Biochemist: This site on the putative nuclease HARBI1, from Pogonophryne albipinna, is rich in valine, leucine and isoleucine, with polar loop residues alongside. How does a small helical binder cover so much nonpolar surface while accommodating groups that need hydrogen bonds?

The target is: MGVHRTTVGEVVTAVSDALARLLDHFVTFPTDGQIAKVKQKFFLLGDMPNTIGVIDCTHVHIQAPRQREWEYVNRKGRHSINVQLVGDADLAITNCVVRWPGSVHDACIFRESRLFTEFQTNRPDGVILADSAYPLLPWVMTPFPTANTPSQMRYNNAHGRTRSMPNNTDLYCATQYRCPSQSPPL

The starting minibinder is: MTLEETFQAIKKLLDEEPTPEGAYEAADMLIEGYEENKDKGYSNAQFIMMIIRVMALVEQKALKQ

Computed backbone of the complex, before any changes:
């Protein structure tokens, strides 16, 4: 009697692949026809020109795994998955990477991402704003580590205002499944 | 069902039926939850984070077994 069974690992892979394909239906990066509008929205929001997205990572808590537990311990000593998100000026998520253990640094996830490979090959018409942990690239803008001139101070201020949108109330509310108009306690 | 109710139902299903059938049913419940709630003022980010949390739940169950 030749009965084949699916292992737990095979189930996890199949479901994870299906959910990743579902994510791709909801997560779309602006097309060339949309780019000018995206740049205008970011500029009106935070005075940063030529911006097509803001990038950061967030940790999604998990229980301690039996396998490779040390890989999932983040810098705060908690078990997590480290998730890369790109947001637009309307706080929509336009790109994400969901598969990395919590011990993996943001810059490593970024360098390994499909977004990085695509934009290194086909330079986008615009820039993505990131914190100083990310590499400075022709299409990735980071703040000055020390702003020594008035123009550098204005740049860092605009950069900070514009980039804070993906990390503000809507992303926090998303983890709480509440109406976007409600400010959750921190 | 609200998004919160949908997520809790998926979590309960995966806790009770950590099987291929349970995992696929969780994906179906997620799609139905989106369709029932897409016009209720939830943001794109809320739906995407729900999907991400379901993916983390599936991985959590596999890693504990």
């Amino acid at each position: 009697m030749g009965v084949h069974r699916t292992t737990v690992g095979e189930v996890v892979t199949a479901v994870s692949d299906a959910l990743a394909r579902l994510l791709d239906h909801f997560v779309t990066f602006p097309t060339d026809g949309q780019i000018a509008k995206v740049k205008q929205k970011f500029f009106l929001l935070g005075d940063m020109p030529n911006t097509i997205g803001v990038i950061d990572c967030t940790h999604v808590h998990i229980q301690a795994p039996r396998q490779r537990e040390w890989e999932y311990v983040n810098r705060k000593g908690r078990h997590s998955i480290n998730v890369q998100l790109v947001g637009d000026a309307d706080l929509a998520i336009t790109n994400c990477v969901v598969r990395w253990p919590g011990s993996v640094h943001d810059a490593c996830i970024f360098r390994e991402s499909r977004l990085f490979t695509e934009f290194q090959t086909n330079r986008p018409d615009g820039v993505i704003l990131a914190d100083s942990a990310y590499p400075l690239l022709p299409w990735v803008m980071t703040p000055f580590p020390t702003a020594n001139t008035p123009s550098q101070m204005r740049y860092n201020n605009a950069h900070g205002r514009t980039r804070s949108m993906p990390n503000n109330t809507d992303l926090y509310c998303a983890t709480q499944y509440r109406c976007p108009s409600q400010s959750p306690p921190l | 069902m609200t998004l919160e109710e949908t997520f809790q139902a998926i979590k309960k299903l995966l806790d009770e039926e950590p099987t291929p059938e349970g995992a696929y049913e969780a994906a179906d419940m997620l799609i139905e939850g989106y369709e029932e709630n897409k016009d209720k003022g939830y943001s794109n980010a809320q739906f995407i984070m729900m999907i991400i949390r379901v993916m983390a739940l599936v991985e959590q169950k596999a890693l504990k077994q």

Structural biologist: Mainly with its third helix, which lies against the target's helical, strand and loop residues, with help from the other two helices. Every structure and outcome here comes from computation, and none from measurement.

Biochemist: Take L63E, in helix 3. Binder L63 rests against target P65 and Y72 and shares a backbone hydrogen bond with R66.

Structural biologist: It is predicted to be harmless, and the starting design stays. Glutamate only grazes the target loop from P65 to R68, but binder E59 gains a salt bridge to target R99, which may offset the lost packing.

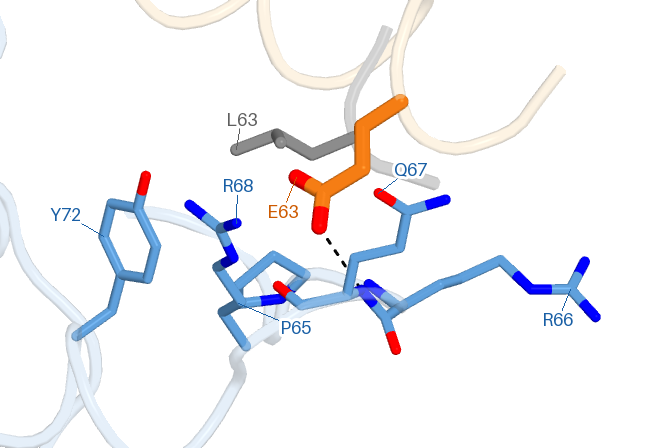
L63E beside target P65, R66, Q67, R68 and Y72, with the old side chain gray, the new one orange and target residues blue. Dashes in these pictures mark polar contacts in a single prediction; some don't hold up in repeat predictions, and the text doesn't count them.

Biochemist: What about I31V, in helix 2, where isoleucine just brushes target L22?

Structural biologist: The modelled interaction is about the same. Valine brushes L22 too, so the missing carbon probably contributes little.

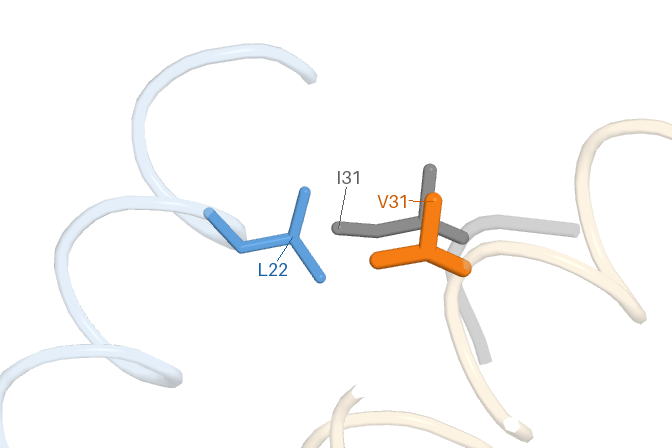
I31V near target L22.

Biochemist: A23K replaces a helix 2 alanine that sits against target V15.

Structural biologist: No real change in affinity is expected. Lysine keeps the V15 contact without adding another, and it isn't retained.

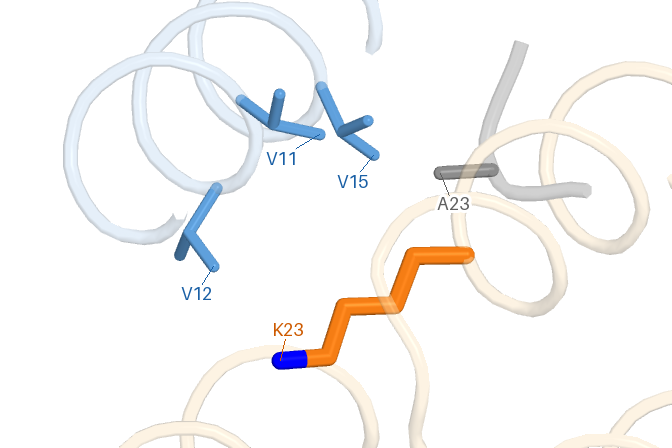
A23K with target V11, V12 and V15.

Biochemist: And A56Y? That helix 3 alanine scarcely reaches target V60, I62 and I81.

Structural biologist: It is predicted to be neutral. Tyrosine meets target I62 and I81 and hydrogen-bonds to the Q63 backbone, while binder R53 and E59 pick up target V60 and S16, respectively. However, binder Q60 loses target Q63 and binder M55 loses target V98, so the changes may cancel.

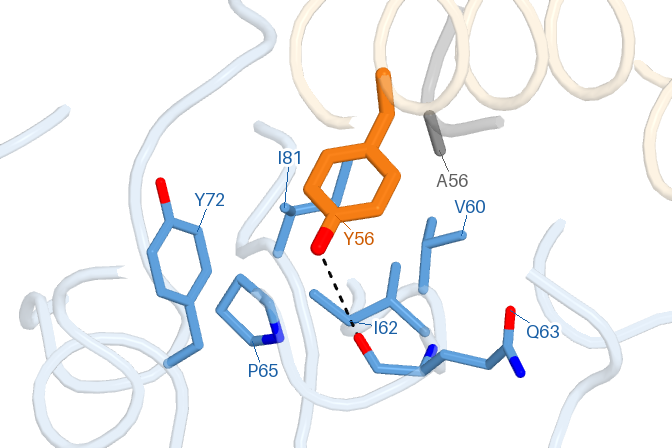
A56Y among target V60, I62, Q63 and I81.

Biochemist: I52M alters a helix 3 residue nestled against target L23, V83 and V98.

Structural biologist: That is a predicted loss, so isoleucine stays. The variant can't be placed reliably on the target, leaving no new contacts to interpret. Perhaps this patch suits a compact, branched side chain better than a longer, flexible one.

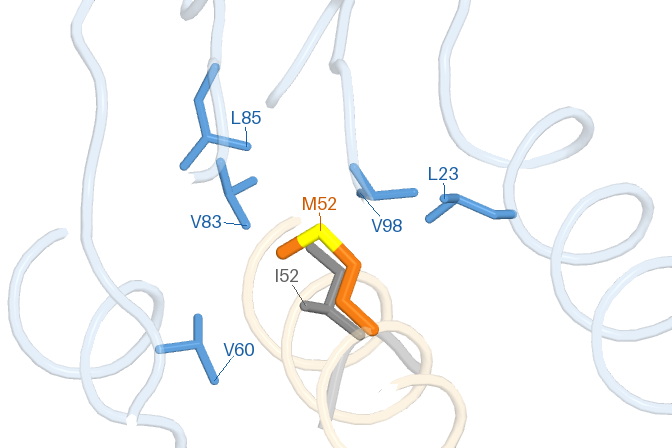
I52M with target L23, V83, L85 and V98.

Biochemist: In the same helix, M49A shortens a side chain that contacts target A174.

Structural biologist: The modelled interaction gets weaker, and methionine is kept. Alanine touches target A174, T175 and Y177, but binder A45 loses target I93 and binder Q46 loses target A174. Methionine's bulk may help seat the beginning of helix 3.

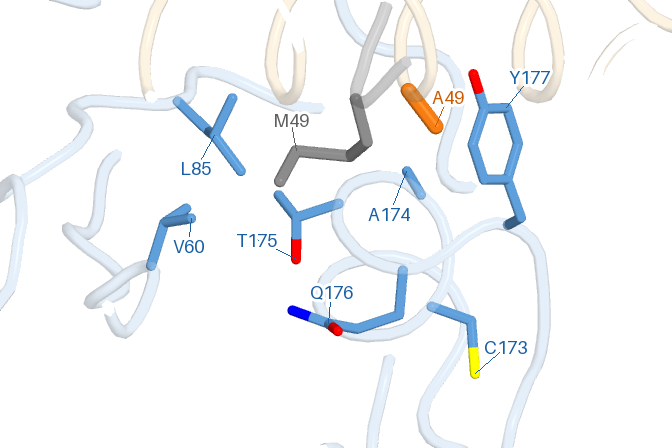
M49A near target L85, A174, T175 and Y177.

Biochemist: How does Y24M fare? The helix 2 tyrosine only skims target A14 and V15.

Structural biologist: It is predicted to be harmless, without earning a place. Methionine settles against target V11 and V15, and binder Y42 reaches target C179. The contacts don't explain why that brings no gain.

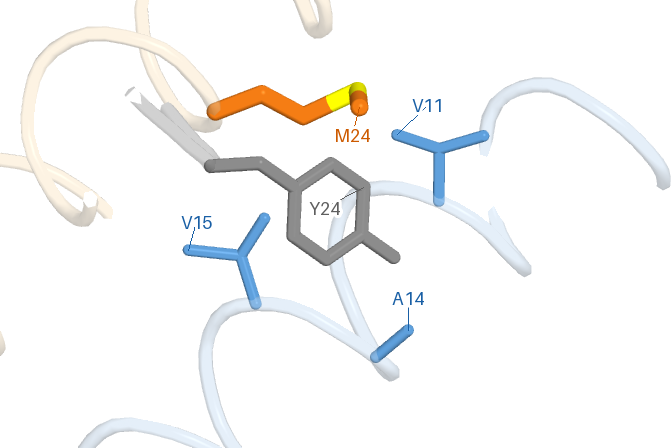
Y24M beside target V11, A14 and V15.

Biochemist: E4I removes a charge from helix 1, where glutamate leans on target Y177.

Structural biologist: Predicted affinity holds about level. Isoleucine leans on the same tyrosine, while binder Q46 loses target A174. Apparently either side chain can supply this contact.

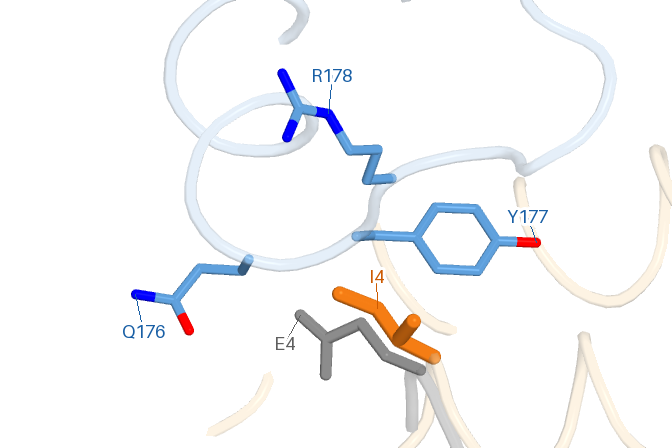
E4I with target Q176, Y177 and R178.

Biochemist: Still on the starting design, A23L changes the alanine next to target V15.

Structural biologist: That is a large predicted gain, and it becomes the best design so far. The binder's new leucine lies against target V11 and V12. Its branched, nonpolar end probably covers those valines in a way that neither short alanine nor charge-tipped lysine can.

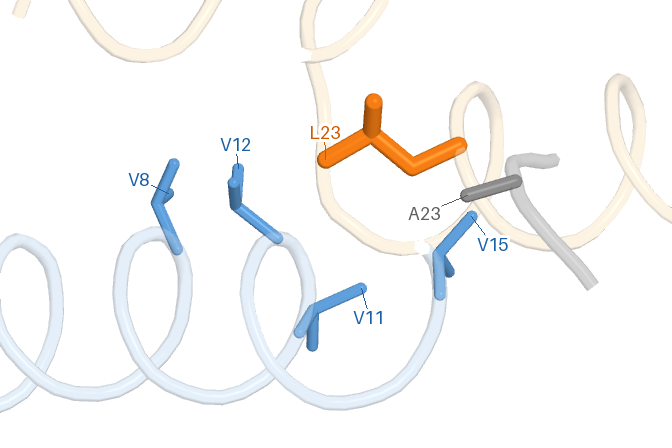
A23L with target V8, V11, V12 and V15.

Biochemist: On that background comes Y24V/K40A. Binder Y24 now rests on target V11 and V15, while K40, in a binder loop, has no lasting target contact.

Structural biologist: Together they are predicted to be neutral, and neither is carried forward. Valine hardly reaches those two target valines, and alanine stays off the interface. Close packing from position 24 seems dispensable.

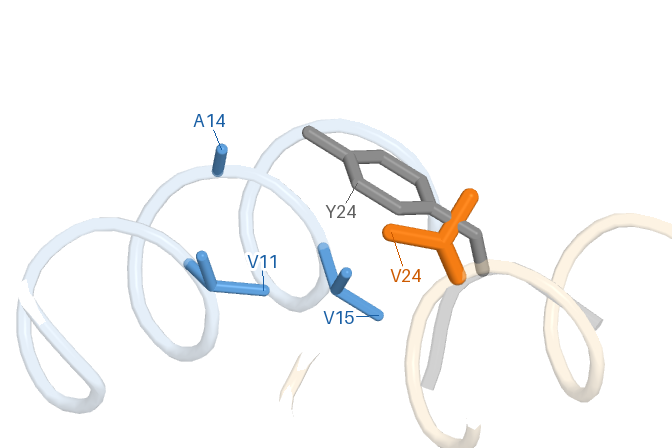
Y24V near target V11, A14 and V15.

Biochemist: What does K64N do? That lysine, at the end of helix 3, hydrogen-bonds to target Q63.

Structural biologist: It is expected to enhance affinity, and it joins A23L. Asparagine lies against target R66, with hydrogen bonds involving each residue's backbone, while binder Q60 gains a hydrogen bond to target Q63. The shorter, neutral amide may fit beside arginine better than a positively charged lysine does.

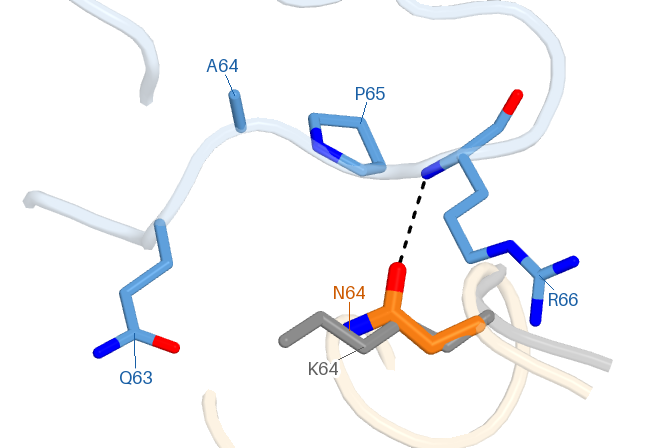
K64N along target Q63, A64, P65 and R66.

Biochemist: I48Y puts an aromatic ring early in helix 3, where isoleucine contacts target L23, F26, V27 and I93.

Structural biologist: It is predicted to be very harmful and is dropped. No trustworthy bound arrangement emerges, so the reason is conjecture: tyrosine may be too bulky for this nonpolar cluster, or may bury its hydroxyl without a partner.

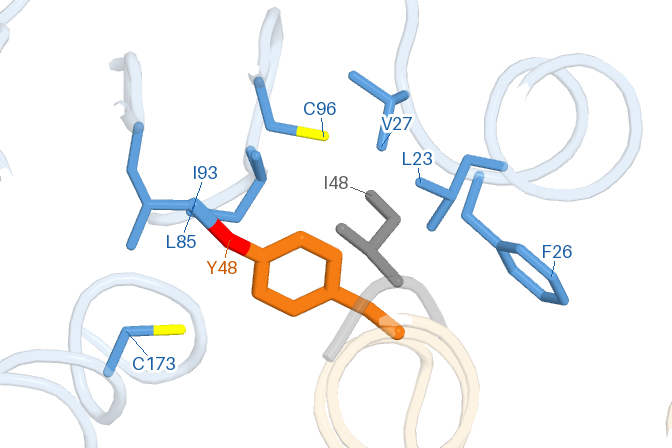
I48Y among target L23, F26, V27 and I93.

Biochemist: Y34I takes a ring out of helix 2, where it meets target F26.

Structural biologist: The modelled interaction gets stronger, making A23L/Y34I/K64N the best design so far. Isoleucine still meets F26, and binder Q65 loses a backbone hydrogen bond to target Q67. A smaller nonpolar group may sit more comfortably here, but the contacts offer no clear explanation.

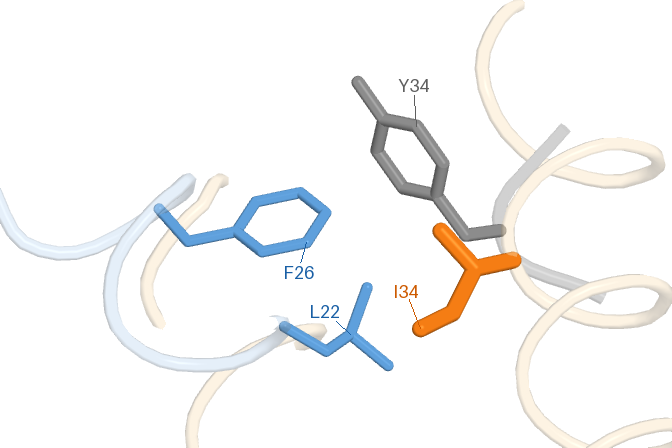
Y34I beside target L22 and F26.

Biochemist: Then E4I/Q8S, both in helix 1. In this design binder E4 only grazes target P184, and Q8 has no consistent partner on the target.

Structural biologist: The pair is predicted to be harmless but isn't adopted. Isoleucine finds target Y177, and serine finds nothing steady. Binder Q65 regains its bond to target Q67, while binder M49 loses target T175. As before, position 4 seems to matter little.

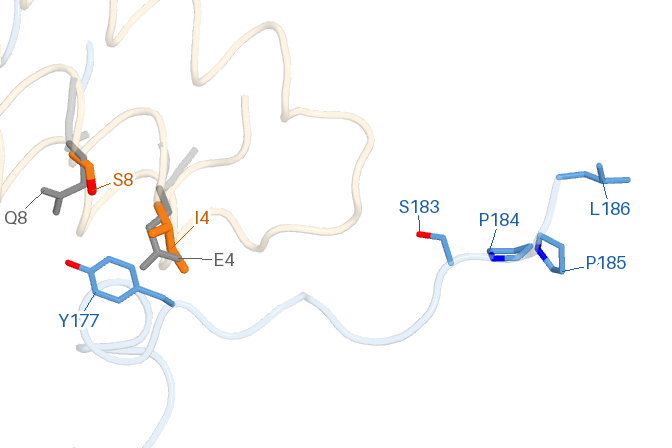
E4I/Q8S with target Y177 and the stretch from S183 to L186.

Biochemist: What about I48P/K61V, in helix 3? Binder I48 still contacts target L23, F26, V27 and I93, and K61 makes no stable target contact.

Structural biologist: The pair is predicted to be helpful, and both are carried forward. Proline keeps target F26 and I93, and valine lightly touches target V8 and V12. Binder N44 gains contact with target A92 and a hydrogen bond to the D90 backbone, and binder A45 bonds backbone to backbone with target L91. Meanwhile binder I34 loses target F26, and binder E59 loses its bond to target Y72.

Proline is often tolerated in a helix's first turn and, being much smaller than tyrosine, might let the neighbouring binder loop approach the target. Neither substitution appears alone, though, so the credit can't be assigned.

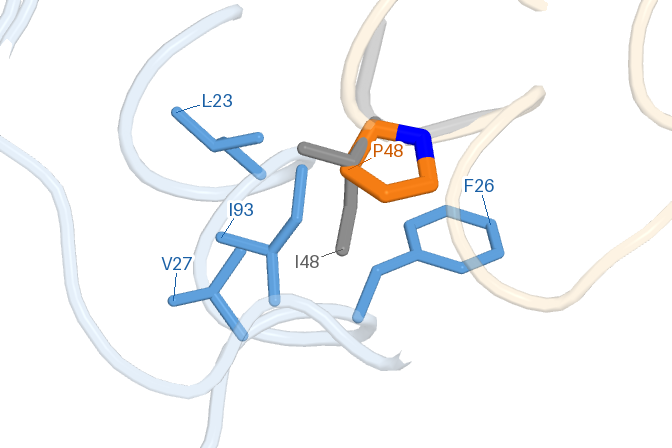
I48P with target L23, F26, V27 and I93.

Biochemist: A27L enlarges a helix 2 alanine that is just within reach of target V15 and L19.

Structural biologist: Expected affinity is essentially unchanged, so alanine stays. Leucine contacts target A18 and L19, and binder A56 gains target V60, but binder M55 loses target A20. The extra bulk may merely redistribute the packing.

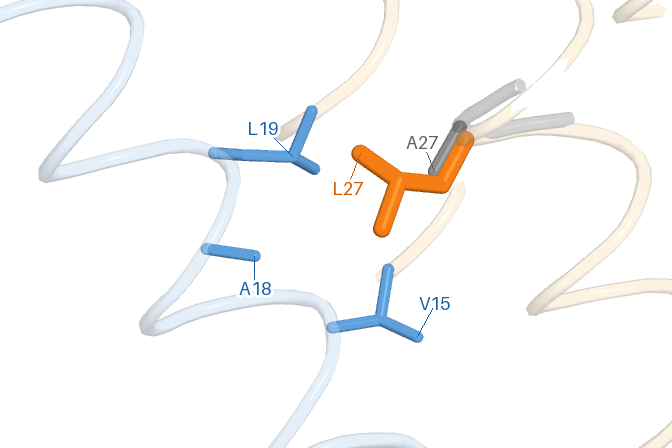
A27L near target V15, A18 and L19.

Biochemist: Which design ranks highest overall?

Structural biologist: A23L/Y34I/I48P/K61V/K64N, a large predicted gain over the start, with a confidently modelled interface.

Its sequence is: MTLEETFQAIKKLLDEEPTPEGLYEAADMLIEGIEENKDKGYSNAQFPMMIIRVMALVEQVALNQ

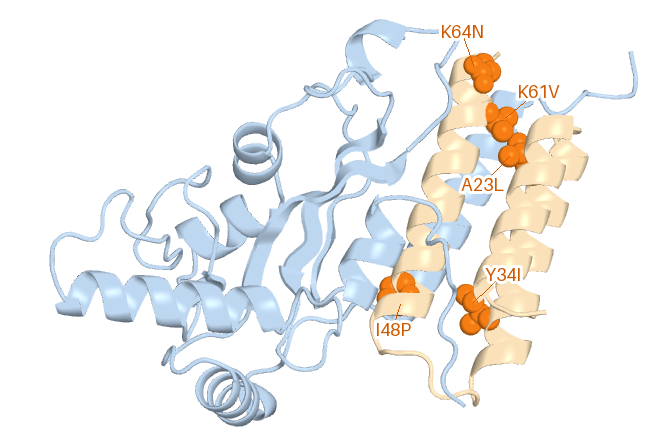
The whole final complex, with the target pale blue, the binder pale orange and side chains that differ from the start as orange spheres.

Biochemist: So what does this target want from a binder?

Structural biologist: The predictions favor a nonpolar face on helix 3 with hydrogen bonds at both ends. Binder M49, I51, I52, M55 and V58 cover the target's helix and strand residues, with isoleucine preferred over methionine at 52 and methionine over alanine at 49. At one end, binder N44 and A45 bond to the backbone of target D90 and L91. At the other, a neutral amide at 64 suits target R66.

On helix 2, the clearest preference is leucine at 23, against target V11 and V12, and isoleucine is favored over tyrosine at 34. Proline at 48 and valine at 61 are supported only as a pair. Above all, the predictions argue against tyrosine at 48, and they show little return from the substitutions at 4, 8, 24, 27, 31, 40, 56 and 63, even where those add contacts.